# Reviewing a minibinder against ribosomal protein bL12

A helical glutamate stood out in the binding site on large ribosomal subunit protein bL12 from Shewanella halifaxensis, with charged, polar and nonpolar binder side chains all gathered around it. The binder was a 69-residue design of two helices joined by a loop. Every structure and binding effect described here was inferred by computation, and none was measured.

Target sequence: MSITKDQILEALAAMSVMEVVELIEAMEEKFGVSAAAAVVSGGGEAAAAEEKTEFDVILTSHGANKVAVIKALRGATGLGLKEAKTMAESSPIAVKEAISKEEADALKADLEAAGAEVEIK

Starting binder: PSRREILEALADFILKAMRFSSERERLQRIEAAGRDGTEEGHRQARLVLRAFNRAERALRRLRRLLAAQ

Predicted complex (target, then binder):
Amino acid sequence: MSITKDQILEALAAMSVMEVVELIEAMEEKFGVSAAAAVVSGGGEAAAAEEKTEFDVILTSHGANKVAVIKALRGATGLGLKEAKTMAESSPIAVKEAISKEEADALKADLEAAGAEVEIK
Amino acid sequence: PSRREILEALADFILKAMRFSSERERLQRIEAAGRDGTEEGHRQARLVLRAFNRAERALRRLRRLLAAQ
């Protein structure tokens, strides 16, 4: 079950341009839908980002209301409940990396509203 | 925007998505064993988020290249 980088490159080289375009759309739809509960809120609008587009949102503490923070983390990442719980308990932890300032501010506000302590770097 | 650049971005995204999937599975095994509250679980959670964020960044880059087409 391991696929190497070379196998992927060979497959891509064997594909027509039309097949590559269709694959990209299918993968975005499928993978983006998997992460889309979070991706639309987190990623799609960063086109106006300047050279400094690398803002990281660090959850420094889940605060007193861990459940609300877990819910916010699930919304931001699209990950499962157990995964989000473990991540909230793993603070300090970088929840999002290399996102725009606007996205970072919005996520910080969401997490702080849930009771978390958040830092943007 | 060259077709080579788009293909390279696609390959990068696929590799990062596969890495994320592997790290996520590892965390799920740790959670199933009840060890998610340990240092091992916390380290793995950080690896999962790092892999997720790298895959997301690769996807955003791919989307920008496609939009410029």

That glutamate was target Glu83. The binder's first helix reached it after crossing a nonpolar patch formed by target Ile8, Leu12, Met27 and Phe31, while the second helix followed the target strand from Ile93 to Ala98. Each variant was made from the best design so far and compared with it, and all substitutions were in the binder.

## Around target Glu83

Gln28Arg gave a poorer predicted binder and was dropped. Binder Gln28, on the first helix, had hydrogen-bonded to target Glu83. Arginine might seem a natural partner for that acid, but the variant could not be placed reliably on the target, leaving no contacts to interpret.

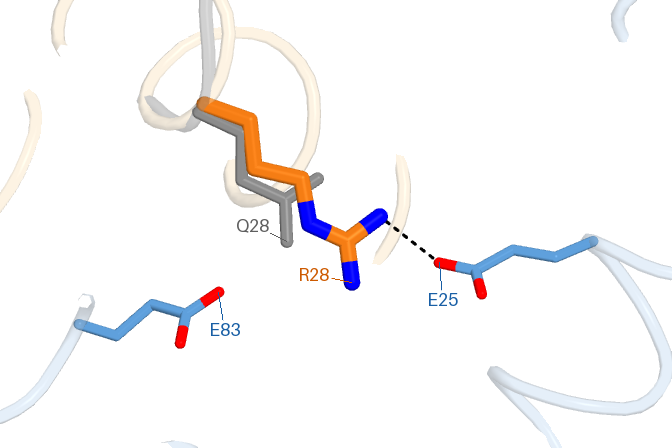
Gln28Arg with the old binder laid onto the new pose, showing the old side chain in gray, the new one in orange, and target Glu25 and Glu83 in blue. Each close-up shows one of several predicted models, with close polar atoms joined by dashes; a bond that most other predictions lack is treated as absent in the text.

Glu31Ile was strongly favored by the calculation and became the best design so far. The first-helix glutamate had rested against target Lys82 and hydrogen-bonded to target Thr86 and the Glu83 backbone. Isoleucine gave up those bonds and packed against target Lys82 and Glu83. It probably suited the hydrocarbon stems of these residues, while also removing a negative charge from beside another.

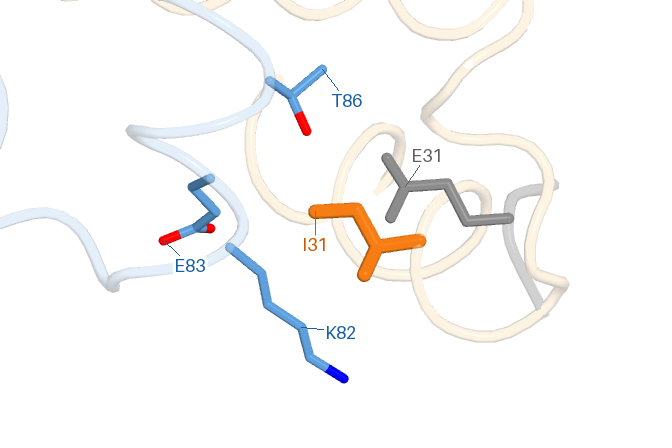
Glu31Ile beside target Lys82, Glu83 and Thr86.

## The target strand and its surroundings

Arg54Asn made a better predicted binder and was carried forward. This second-helix arginine had only grazed target Glu45, and asparagine found no lasting partner. Binder His42 gained a hydrogen bond to target Ser90, but binder Asn53 lost one to the target Ala94 backbone, so the contacts offered no clear explanation.

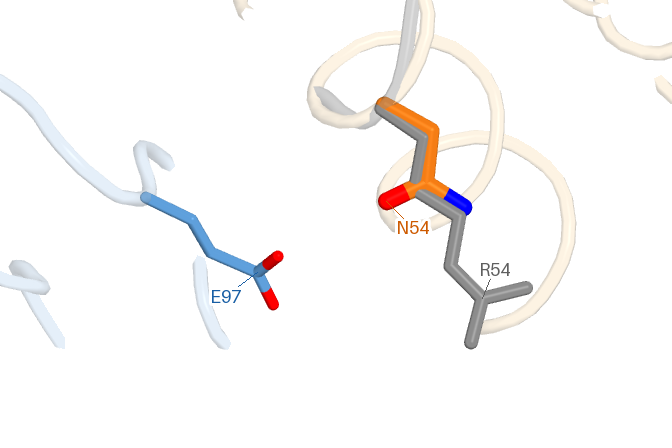
Arg54Asn near target Glu97, with the old binder laid onto the new pose.

The calculation slightly disfavored Arg57Asn/Arg64Glu, and the pair was not kept. On the second helix, Arg57 had formed a salt bridge with target Glu97 and touched target Ala98, whereas asparagine bonded to the Glu97 backbone. Binder position 64 had no steady contact either way. Losing the charge pair may have mattered, although the substitutions were not separated.

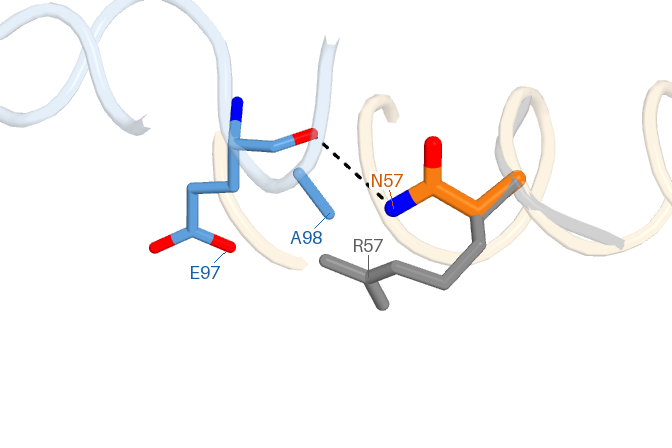
Arg57Asn beside target Glu97 and Ala98, with the old binder laid onto the new pose.

With His42Arg, the design was a poorer predicted binder, so histidine stayed. From the second helix it had touched target Glu89 and Ser90 and hydrogen-bonded to the serine. Arginine kept only the packing against Ser90, and the binder shifted, suggesting that the longer side chain fitted this helix end less well.

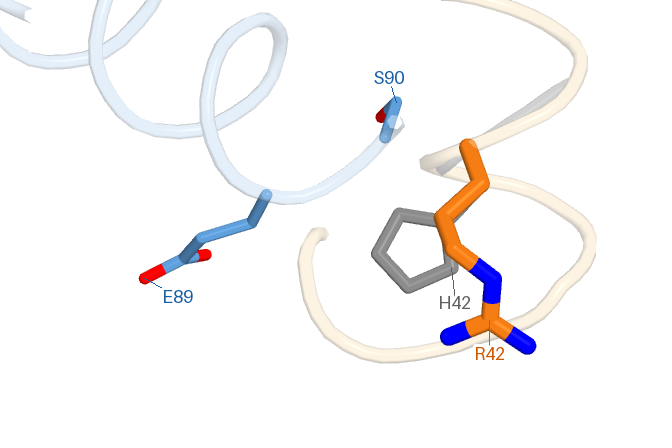
His42Arg beside target Glu89 and Ser90, with the old binder laid onto the new pose.

Ser22Met/Phe52Lys was favored by the calculation, and both substitutions were adopted. Neither residue at first-helix position 22 held a target contact. On the second helix, Phe52 had leaned on target Thr77; lysine preserved that contact and added hydrogen bonds to the backbones of target Gly32 and Thr77. An amine reaching carbonyls from separate stretches of the target was a plausible source of the gain, but it was never tested alone.

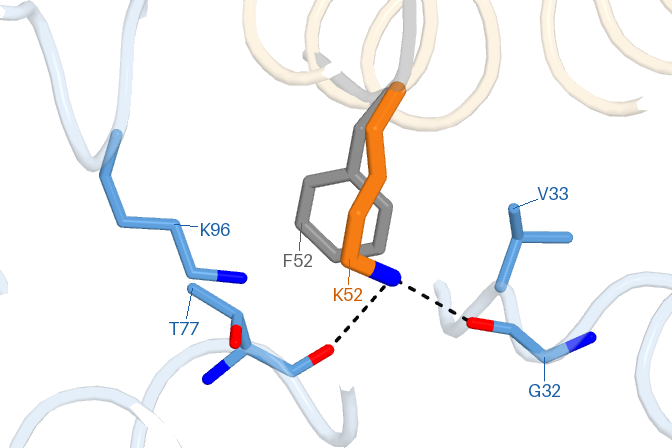
Phe52Lys among target Gly32, Val33, Thr77 and Lys96.

Asp36Trp produced a poorer predicted binder and was set aside. The aspartate, in the binder's loop, had sat near the like charge of target Glu89. Tryptophan removed that pairing and lay against target Lys82 and Thr86, but binder Leu7 and Ile14 lost contact with target Leu12. Accommodating the ring may have disturbed distant packing.

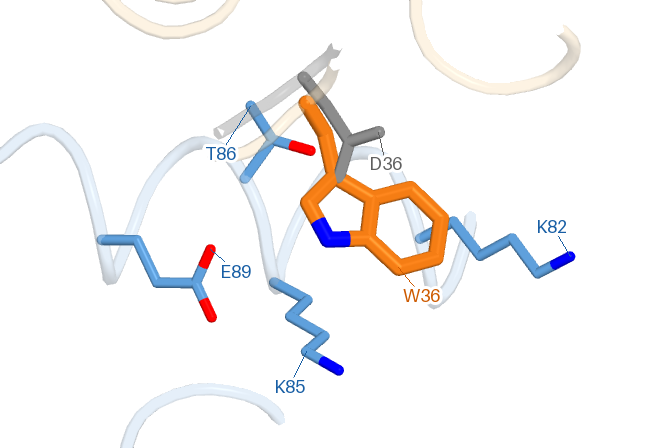
Asp36Trp near target Lys82, Lys85, Thr86 and Glu89.

Asp36Asn/Glu56Asp left predicted binding about the same and was not retained. The neutral loop asparagine touched target Thr86 and ended the like-charge pairing. On the second helix, the shorter Asp56 kept a hydrogen bond to the target Ser34 backbone but lost the salt bridge to target Lys96 and the packing against target Val33 and Ser34. A gain and a loss may have cancelled, or both may have been small.

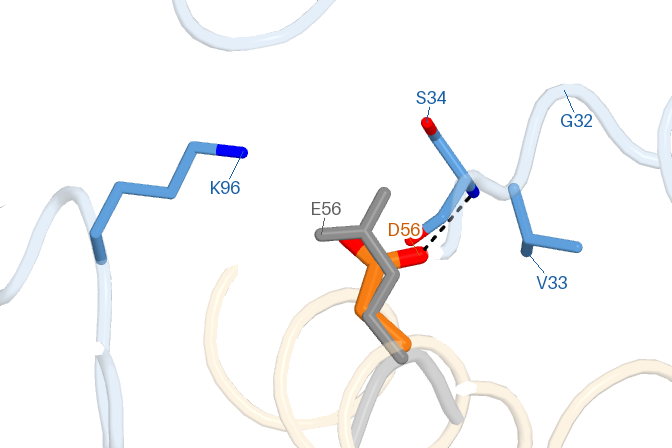
Glu56Asp among target Gly32, Val33, Ser34 and Lys96.

## The nonpolar patch and the strand backbone

Leu10Ala was slightly favored by the calculation and entered the best design so far. The first-helix leucine had packed against target Leu12 and Val20, which alanine scarcely reached. Binder Phe13 and Ile14, however, both gained contact with target Ile24, as though the smaller residue let its neighbors settle closer.

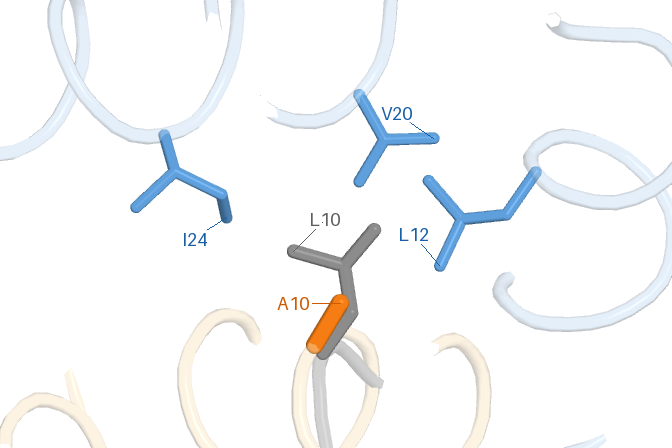
Leu10Ala facing target Leu12, Val20 and Ile24.

Ser21Glu made no appreciable difference to predicted binding, and serine remained. Both residues lay against target Phe31 from the first helix, and the added carboxylate found no charged partner.

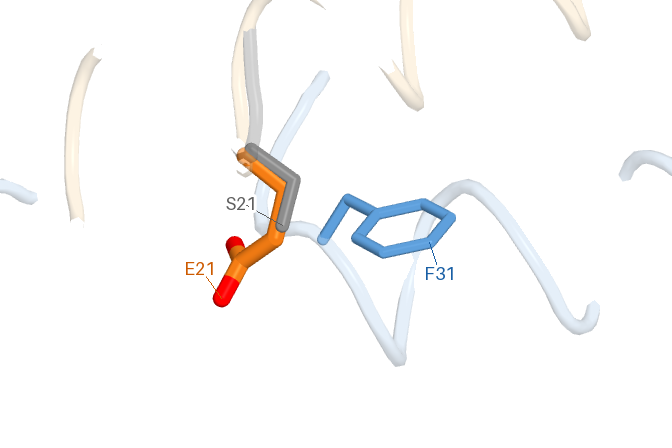
Ser21Glu beside target Phe31.

Asn53Met yielded a far poorer predicted binder and was discarded. The second-helix asparagine had hydrogen-bonded to the target Val95 backbone while touching target Lys96 and Glu97. Methionine contacted target Ala94 and Glu97 but could not replace that bond, and binder Arg46 and Lys52 also lost bonds to the target backbone. The short amide probably satisfied the strand's edge and helped position its neighbors.

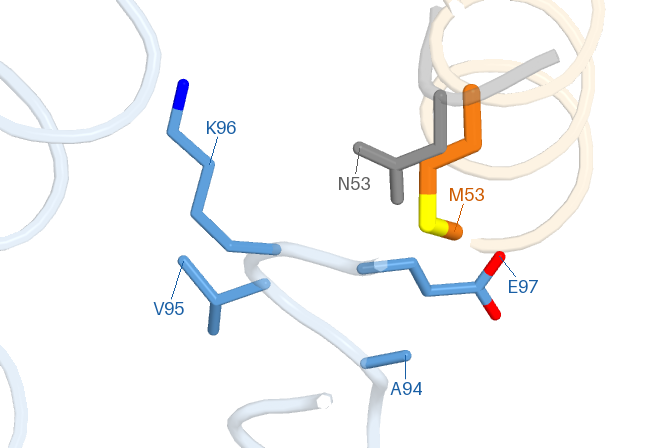
Asn53Met along target Ala94, Val95, Lys96 and Glu97.

## The target's amino-terminal helices and adjoining loop

The calculation was indifferent to Arg64Phe, which was not carried forward. Near the end of the second helix, arginine had lacked a steady partner. Phenylalanine reached target Val40, but a contact with this probably flexible loop appeared to add little.

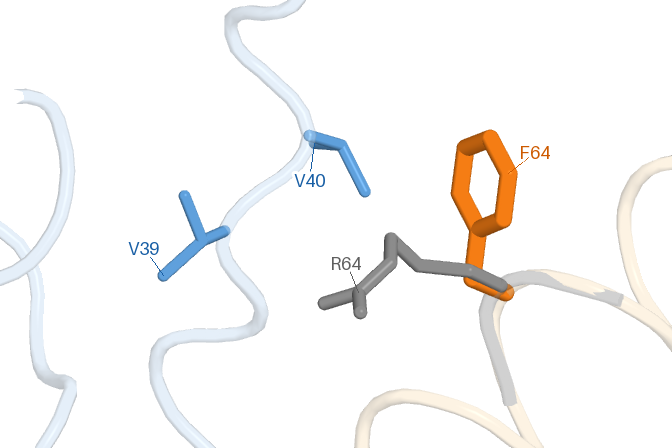
Arg64Phe near target Val39 and Val40.

Leu62Val was an equally good predicted binder, within a small margin, and leucine was kept. Shortening this second-helix side chain reduced its packing against target Ile24 to a glancing touch, suggesting that the full contact was dispensable.

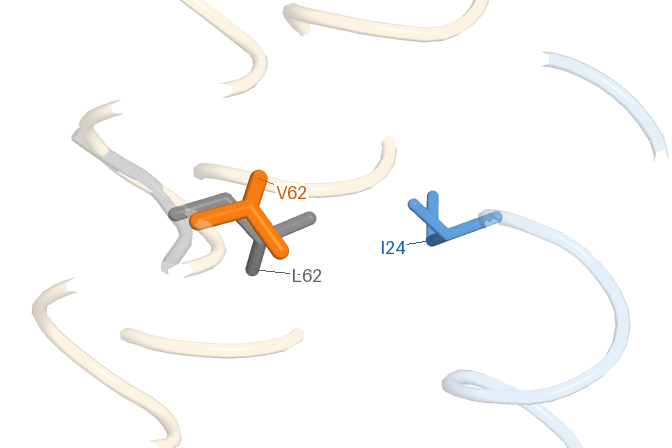
Leu62Val facing target Ile24.

After Arg3Phe, predicted binding was essentially unchanged, so arginine stayed. At the start of the first helix, it had hydrogen-bonded to the backbones of target Ala13 and Met15. Phenylalanine instead rested on target Val17, apparently an even exchange of polar for nonpolar contact.

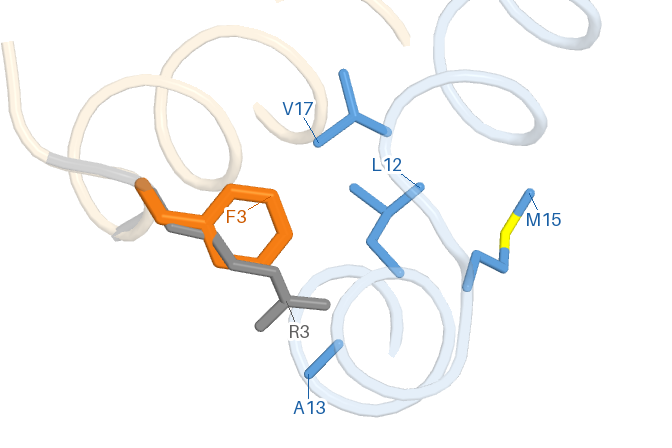
Arg3Phe near target Leu12, Ala13, Met15 and Val17.

Phe13Leu was neither favored nor disfavored by the calculation and was left out. The first-helix ring had spanned target Ile24, Met27 and Val33, while leucine reached only Met27. A smaller nonpolar residue seemed sufficient, perhaps helped by new contact between binder Ala10 and target Leu12.

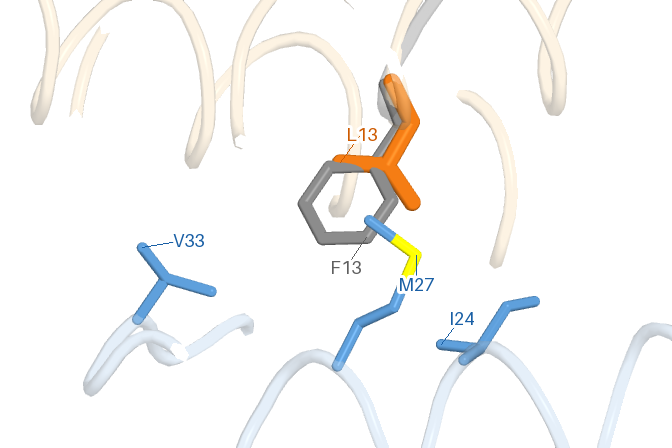
Phe13Leu against target Ile24, Met27 and Val33.

Ala11Trp gave a comparable predicted binder and was not adopted. Alanine had touched target Ile8 and Leu9 from the first helix, and tryptophan extended that coverage to target Lys5 and Leu12. Binder Phe13 and Ile14 meanwhile lost contact with target Ile24 and Ile8, respectively, which may have offset the added surface.

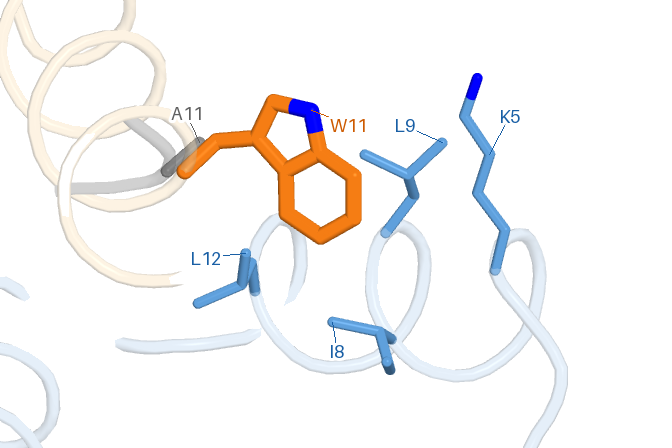
Ala11Trp against target Lys5, Ile8, Leu9 and Leu12.

Arg60Tyr/Leu62Asn was strongly disfavored by the calculation and went no further. On the second helix, Arg60 had touched target Ala35 and hydrogen-bonded to the backbones of target Glu97 and Ala98, while Leu62 had met target Ile24. No dependable pose emerged for the variant. Losing arginine's hydrogen-bond donors, placing an amide against a nonpolar surface, or both could have been responsible.

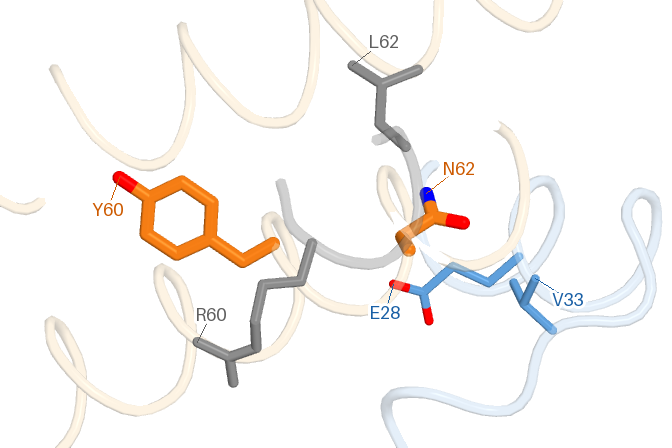
Arg60Tyr/Leu62Asn with target Glu28 and Val33, the old binder laid onto the new pose.

His42Lys/Leu59Ala, both on the second helix, made a poorer predicted binder and was dropped. Lysine touched target Ser90 as histidine had. Leu59 had spread across target Glu28, Val33, Ser34 and Ala35, of which alanine retained only the last. That lost packing was a plausible cause, but the earlier result with His42Arg meant that replacing histidine could also have contributed.

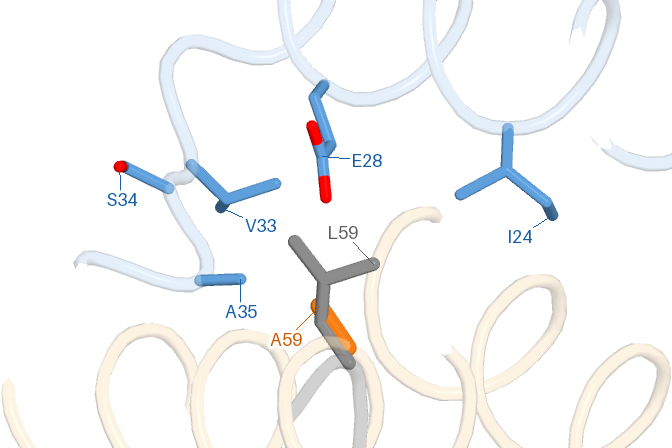
Leu59Ala near target Ile24, Glu28, Val33, Ser34 and Ala35.

Leu7Tyr came out about level in predicted binding, and leucine remained on the first helix. Tyrosine kept the contacts with target Leu12 and Ala13, reached target Val17 and Val20, and hydrogen-bonded to the target backbone at Met15 and Val17. Binder Arg3 lost its own bond to target Met15, so part of the apparent gain may have been a mere exchange.

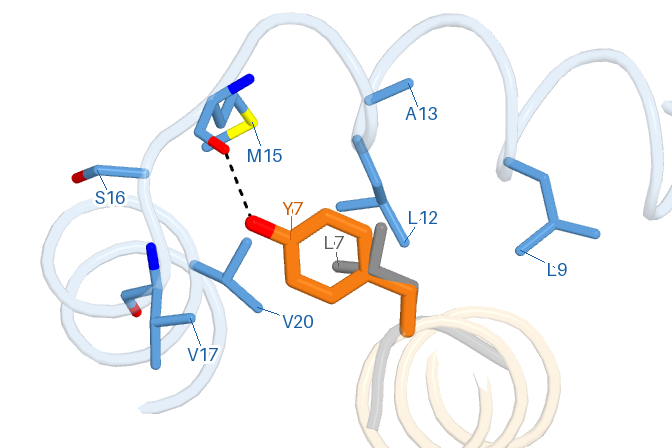
Leu7Tyr among target Leu12, Ala13, Met15, Val17 and Val20.

## The whole interface

The best design overall carried Leu10Ala/Ser22Met/Glu31Ile/Phe52Lys/Arg54Asn. It was a far better predicted binder than the start, with a confidently modelled interface.

Final binder: PSRREILEAAADFILKAMRFSMERERLQRIIAAGRDGTEEGHRQARLVLRAKNNAERALRRLRRLLAAQ

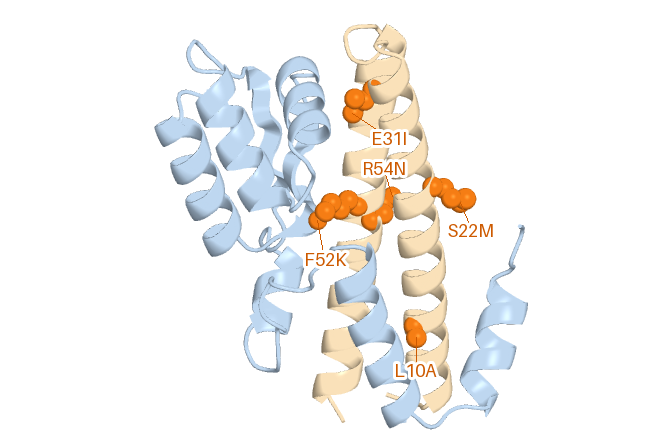
The final complex, with the target in pale blue, the binder in pale orange and the side chains that differ from the start as orange spheres.

Around target Lys82 and Glu83, the predictions favored nonpolar isoleucine at binder position 31, alongside a hydrogen-bonding glutamine at 28. Along the target strand and nearby loops, they favored side chains that bonded to backbone: most clearly binder Asn53 and, on the evidence of paired substitutions, Lys52 and Arg60. They also preferred histidine at binder position 42, asparagine over arginine at 54 and probably leucine at 59. The target's nonpolar patch was covered by binder Leu7, Phe13, Ile14 and Leu15, with a slight computed preference for a small residue at position 10.

The calculation argued against arginine at binder positions 28 and 42, tryptophan at 36, methionine at 53 and the Arg60Tyr/Leu62Asn pair. Aromatic residues at 3, 7, 11 and 64 made new contacts without improving predicted binding. Overall, the predictions favored well-fitted nonpolar packing and preserved hydrogen bonds to the target strand over added bulk.